Designing a minibinder against an Actinoplanes hydrolase

The chemical problem at this site was to cover a mixed surface with one small protein. The target, an alpha/beta fold hydrolase from Actinoplanes (possibly a single domain of it), presented a strand with available backbone hydrogen bonds, hydrophobic patches, a glycine-rich loop and several basic side chains. All structures were predicted, and every outcome was computed from them rather than measured.

Target sequence: MEQNWPVQRVPAADGAEIVLHSIGTGPGIIVVHGGGVTIEMYRRLAIRLADRFAVHLYNRRGRADAAARAEPYDGEQDIDDLATLLAHTGARNVIGHSGGGFIALRAAKRRLPIDRLALYDAAVQVNSLSPFG

Starting binder, 80 residues: MSREEKVKSLKKLAKEKGLKAEKVKSEEGERLVVVAEPKYNIDEILDRLKEISAKSGTGRDTLSEEESDELAEAIEKLFK

Predicted complex (target, then binder):
Amino acid sequence: MEQNWPVQRVPAADGAEIVLHSIGTGPGIIVVHGGGVTIEMYRRLAIRLADRFAVHLYNRRGRADAAARAEPYDGEQDIDDLATLLAHTGARNVIGHSGGGFIALRAAKRRLPIDRLALYDAAVQVNSLSPFG
Amino acid sequence: MSREEKVKSLKKLAKEKGLKAEKVKSEEGERLVVVAEPKYNIDEILDRLKEISAKSGTGRDTLSEEESDELAEAIEKLFK
């Protein structure tokens, strides 16, 4: 039986479209994916959490179904998109994996409304020449 | 720095800053998930994670099925 993944199309601050894939009910969690991957890496995690949480996945700019990255790219757009999704979903929990952990920490530094930020493998730094991150 | 040394450094950071943490098993060994909350000094946590990352080299961005299951269990504990 295939899982049901409602999709929402959420306008970002710059007018681009964020494509939000969600599963489950309960307190909200937004997942910020690591470099070099897409939300497909996190579907099993989300399914396992869906009994207790509403889990929201989205591809960061330049990946899969996401809008292109702005030029020049300075990383603020990733944080702005997370801010948009926190407001849209009402989620207060974030999981940041790898480079997504740094994005989420910068969001917390801006004092975005995050009650709990789980950092998984967050000691990983995106190296200077990584094309994905 | 090895994965084991990186995990040791993350445990030290969690202890120093009073962060909740849970172990996550993977086929490649133990990893750690750490929880930050708005009451903590986010700037200092970010700086310390950058230092640990600089010493550790390139990490992996993938998440195996075993890791997904273990991380889910850890998140359920941490987000209660």

Each mutant was built on the best design so far, the incumbent, and compared with it. Mutated positions belong to the binder, and the residues they touched belong to the target.

1. The first mutation was K to Q at position 80, the C-terminus, whose backbone hydrogen-bonded to R116. Predicted affinity was essentially unchanged, and the starting design stayed the incumbent. Glutamine kept the bond, as expected of a main-chain interaction.

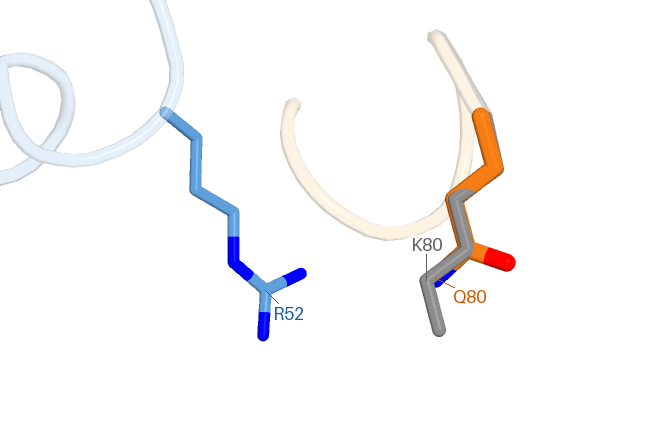
The K80Q mutation near target R52, with the old side chain gray, the new one orange and target residues blue. Here and below, any dashes link polar atoms that lie close in one sampled model; some don't hold up in repeat predictions, and the text doesn't count them.

2. This mutant combined L to K at position 10, E to K at 67 and I to E at 75. L10 had no persistent contact, E67 hydrogen-bonded to Y120, and I75 lay against L49 and I95. It badly underperformed in silico and was discarded. No reliable binding mode emerged. A carboxylate in a hydrophobic patch was a plausible cause, though not separable from the other changes.

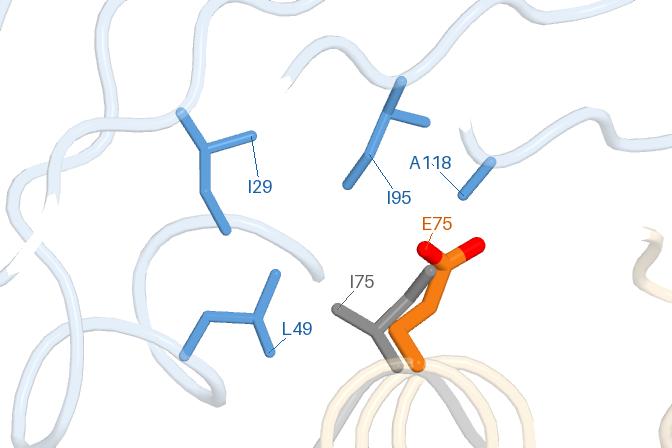
The I75E mutation with target I29, L49, I95 and A118.

3. Tyrosine replaced V at positions 33 and 35 and T at 62. In the binder's second strand, V33 touched A118 and Y120, and V35 touched R116 and A118; loop residue T62 met M41. The set was predicted to destabilize the complex severely. Y33 lost Y120 and Y35 lost A118, while Y62 kept M41, suggesting that the strand positions lacked room for rings.

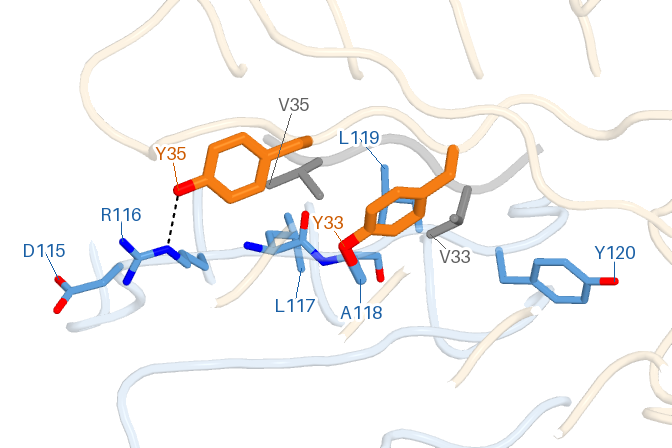
The V33Y and V35Y mutations beside target D115 through Y120.

4. D became N at position 69 in the third helix, where it had formed salt bridges with R44 and R48. The mutant performed on a par with the incumbent in silico and was not kept. Asparagine hydrogen-bonded to both arginines, apparently an adequate substitute for the charge.

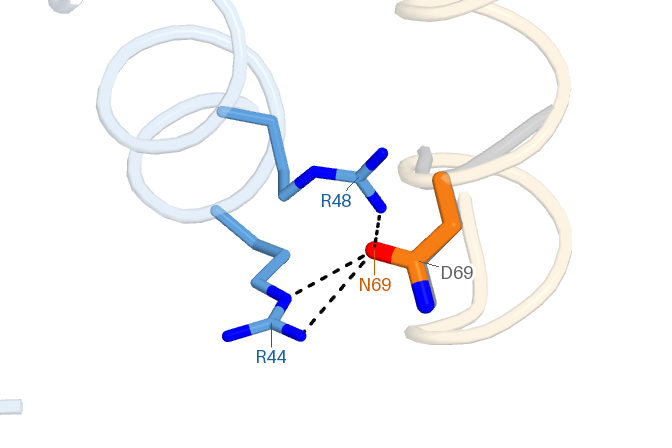
The D69N mutation with target R44 and R48.

5. Next came L to F at position 10, E to Y at 65 and F to M at 79. L10 lay outside the interface, E65 paired with R44, and F79 sat among I29, F53, N93, I95, R116 and A118. Predicted affinity was lower. F10 still made no lasting contact, Y65 forfeited the salt bridge, and M79 lost I29 and I95. Either loss could have mattered.

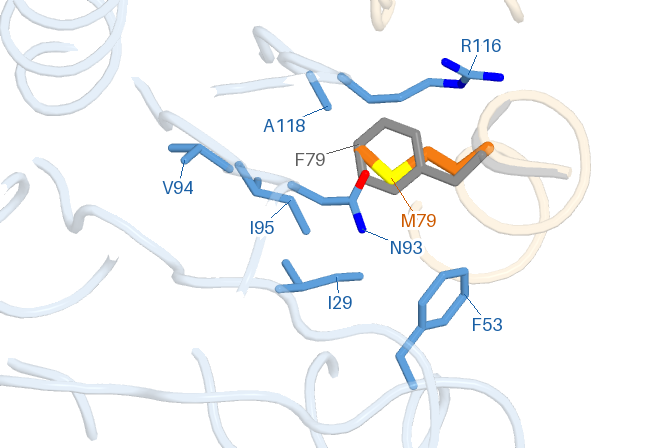
The F79M mutation amid target I29, F53, N93, I95, R116 and A118.

6. The mutations were A to L at position 54, R to M at 60 and I to V at 75. A54 had no regular partner, R60 skimmed H97, S98 and D121, and I75 met L49 and I95. This mutant underperformed in silico. L54 grazed V124, M60 reached G36 and V37, and V75 kept its partners, so the contacts offered no clear explanation.

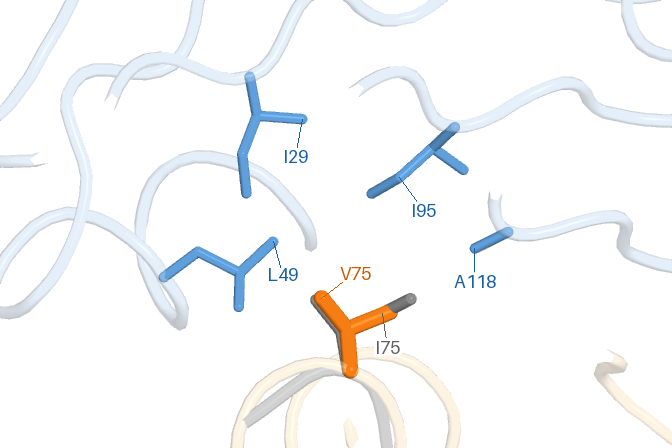
The I75V mutation with target I29, L49, I95 and A118.

7. L was shortened to V at position 78, which only brushed R116. Predicted affinity held level, and the incumbent stayed. Valine made the same glancing contact, consistent with a peripheral position.

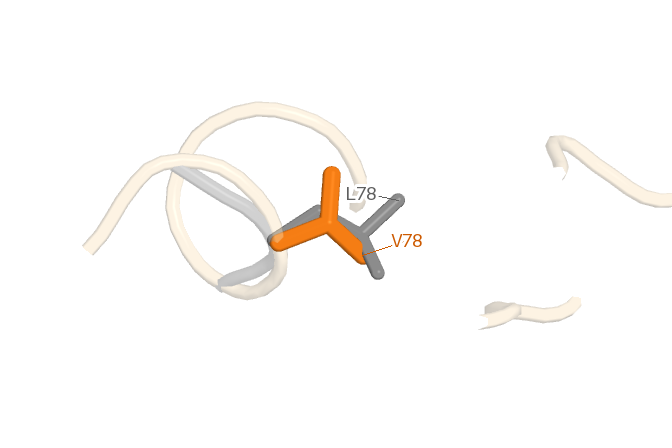
The L78V mutation, with no target residue near enough to draw.

8. This mutant carried R to F at position 31, E to V at 67 and F to I at 79. R31 lay on Y120 and paired with D121, E67 hydrogen-bonded to Y120, and F79 occupied its broad pocket. The combination was predicted to destabilize the complex. F31 and V67 touched Y120 but gave up the polar bonds, and I79 lost I29, I95 and A118. Both replacements for F79 had thus filled the pocket less well, though neither was tested alone.

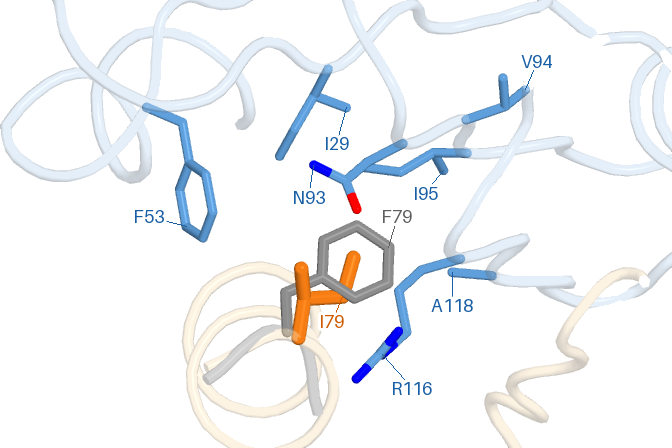
The F79I mutation amid target I29, F53, N93, I95, R116 and A118.

9. K was changed to Y at position 50 in the second helix, where it lightly touched F102 and Q125. The mutant tied with the incumbent in silico and was set aside. The ring settled against F102, a gain perhaps offset by losses elsewhere, including the salt bridge from binder E73 to R48.

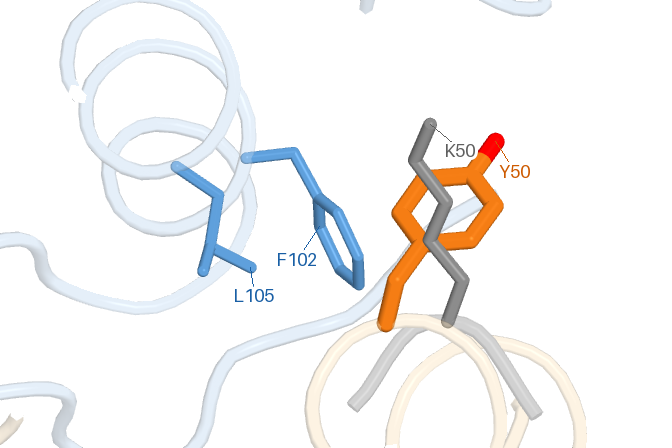
The K50Y mutation with target F102 and L105, the old binder overlaid on the new pose.

10. V to F at position 34 came with S to V at 53 and G to R at 59. V34 paired with L119 through the backbone, S53 hydrogen-bonded to the V124 backbone, and G59 had no stable contact. Predicted affinity came out lower. F34 preserved the pairing and R59 found no partner, while V53 only grazed A122 and V126. Losing the serine hydroxyl may have contributed.

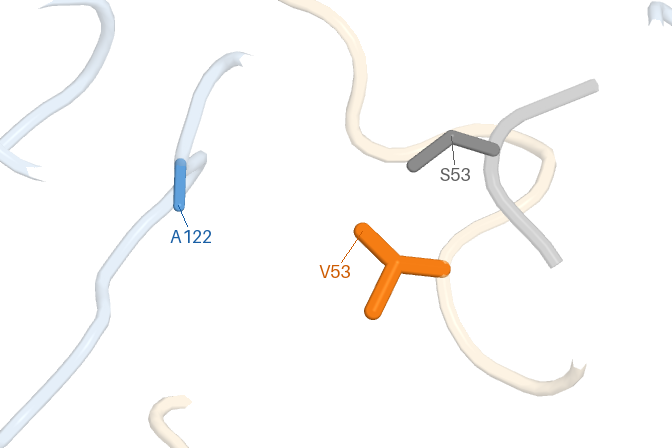
The S53V mutation with target A122, the old binder overlaid on the new pose.

11. The mutations were V to K at position 33, I to W at 52 and E to R at 73. V33 rested on A118 and Y120, I52 had no consistent contact, and E73 paired with R48. Predicted affinity was far lower. K33 merely skimmed L119, and neither W52 nor R73 engaged the target. A charge on the hydrophobic strand face and possible repulsion from R48 were both suspects.

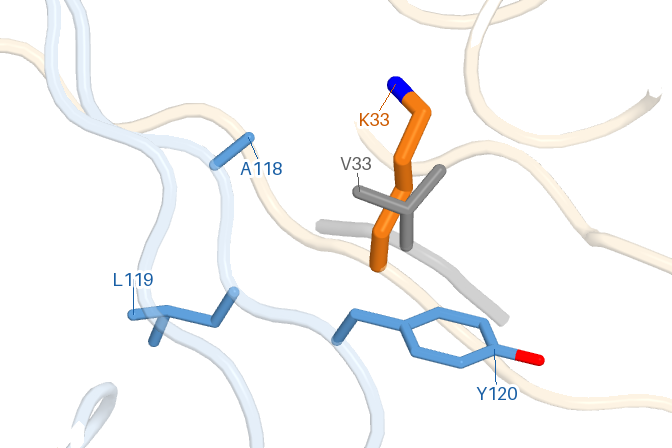
The V33K mutation with target A118, L119 and Y120.

12. In the third helix, S became Y at position 68, L became K at 71 and A became I at 72. S68 had touched R44 and L45, L71 had touched L45 and Y120, and A72 had touched R48 and L49. The mutant underperformed by a wide margin in silico. It could not be placed reliably on the target, probably because this closely fitted face could not absorb the added bulk, the charge, or both.

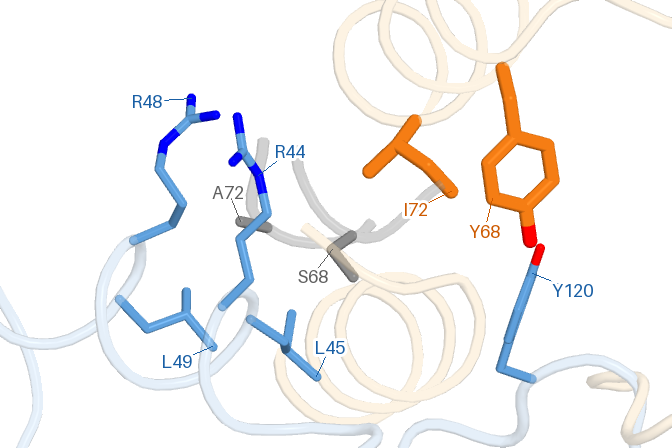
The S68Y and A72I mutations, overlaid on the earlier pose, with target R44, L45, R48, L49 and Y120.

13. G was replaced by I at position 59, a loop site without a lasting contact. This mutant outperformed the starting design in silico and became the incumbent. I59 lay against A123, while binder R60 gained bonds to S98 and D121 and binder D61 gained one to the G35 backbone. The branched side chain may have both added hydrophobic contact and steadied the loop.

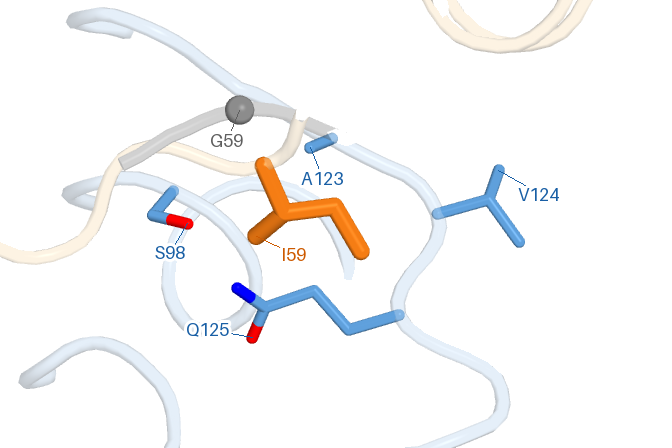
The G59I mutation with target S98, A123, V124 and Q125.

14. On that background, K became Y at position 6 in the first helix, now only brushing D121 and A122. No appreciable change in affinity was predicted, so lysine stayed. Tyrosine contacted D121 and hydrogen-bonded to the A122 backbone, but binder R60 lost its new bonds, possibly an even trade.

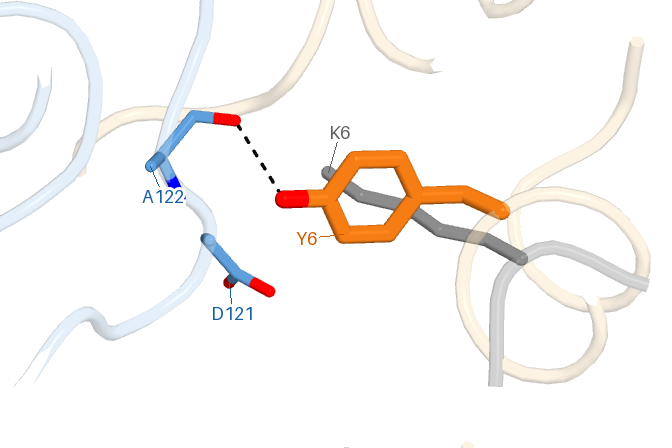
The K6Y mutation with target D121 and A122.

15. S was lengthened to Q at position 68, against R44 and L45. The mutation was predicted to destabilize the complex. Glutamine added hydrogen bonds to the backbone of M41, R44 and L45, yet binder L63 lost L45 and binder R60 lost its bonds. The longer side chain seemed to disturb the neighboring loop.

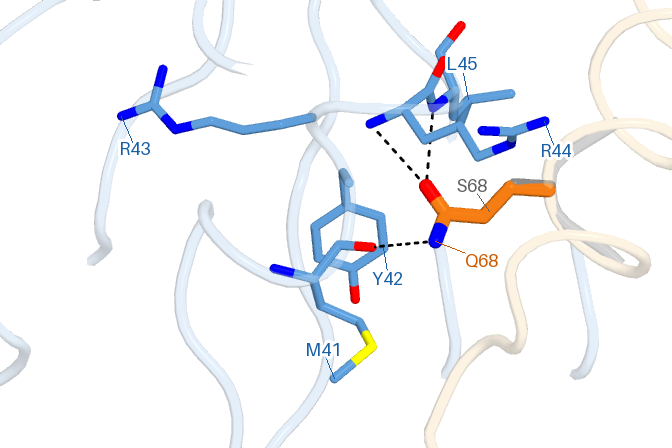
The S68Q mutation beside target M41 through L45.

16. D became S at position 61, which lay against G34 and G35 and hydrogen-bonded to S98 and the G35 backbone. The mutant underperformed in silico. Serine kept the hydrogen bonds but no longer fitted against G35, suggesting that the larger, charged carboxylate better suited this glycine-rich loop.

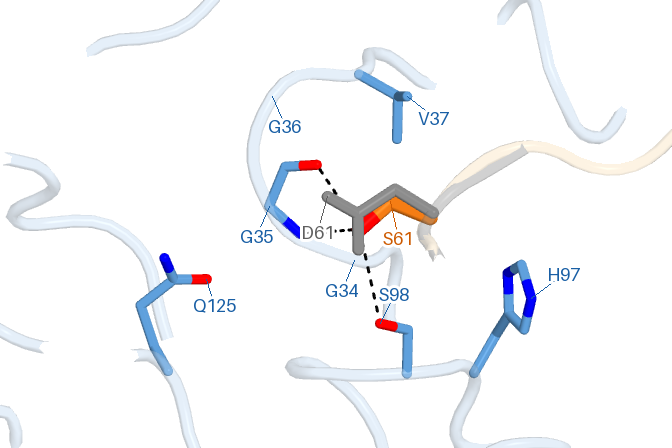
The D61S mutation with target G34 through V37, H97, S98 and Q125.

17. This mutant combined V to L at position 34, L to E at 46 and E to D at 65. V34 paired with the L119 backbone, L46 touched F102 and L105, and E65 bound R44. The set was predicted to stabilize the complex and became the incumbent. L34 kept the pairing and D65 the salt bridge, while E46 contacted F102 and R106 and formed a salt bridge with K109. An acid suited that basic rim, but its contribution was not isolated.

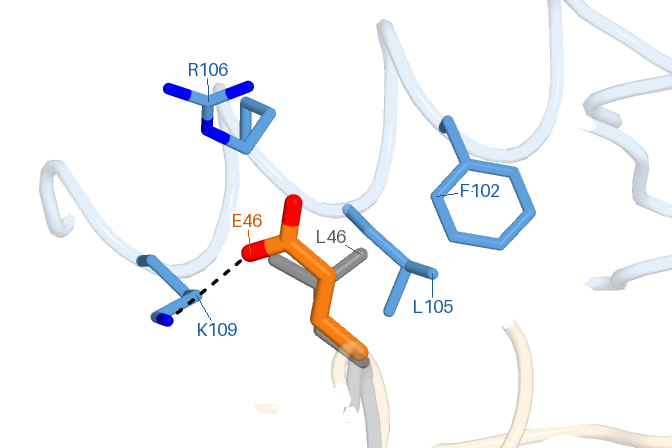
The L46E mutation with target F102, L105, R106 and K109.

18. L was changed to K at position 71, against L45 and Y120, this time alone. Predicted affinity was much lower, and the incumbent stood. Lysine touched the same residues, so the likely cost was burying its charge. That may also help explain mutant 12.

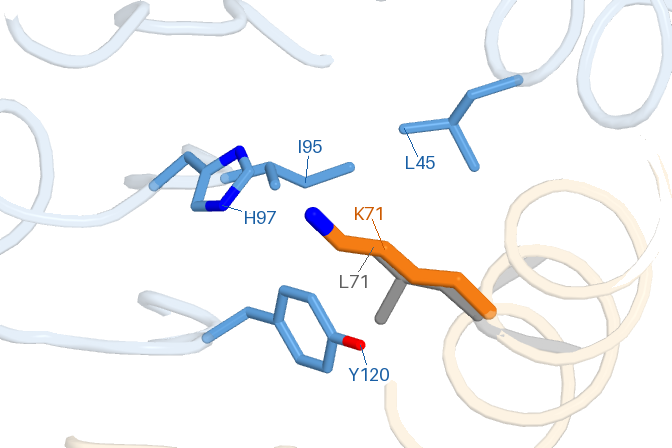
The L71K mutation with target L45, I95, H97 and Y120.

The best design was mutant 17, carrying V to L at position 34, L to E at 46, G to I at 59 and E to D at 65. It far outperformed the start in silico, with a confidently predicted interface.

Final binder: MSREEKVKSLKKLAKEKGLKAEKVKSEEGERLVLVAEPKYNIDEIEDRLKEISAKSGTIRDTLSDEESDELAEAIEKLFK

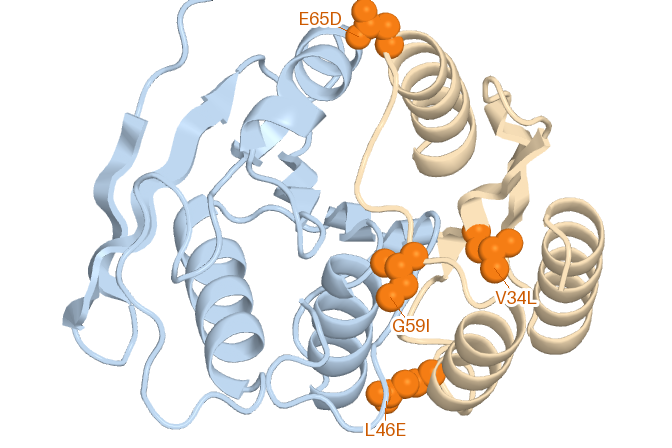
The final complex, with the target pale blue, the binder pale orange and side chains differing from the start as orange spheres.

For this target, the predictions favor a binder strand whose positions 34 and 36 pair with the backbone of target L119 and L117, with compact hydrophobic residues at 33 and 35. They favor a third helix with leucine at 71 against target L45 and Y120, and small residues at 68 and probably 72. On evidence from combined mutations, isoleucine at 75 and phenylalanine at 79 are also worth keeping.

In the binder's loop, they favor isoleucine at 59 against target A123 and aspartate at 61 against the glycines. Acids at 46 and 65 suit target K109 and R44, while a neutral amide serves equally at 69. The changes tried at 6, 50, 78 and 80 made little predicted difference. The predictions argue against charges in the hydrophobic patches and extra bulk on closely fitted faces, even when a larger side chain adds hydrogen bonds.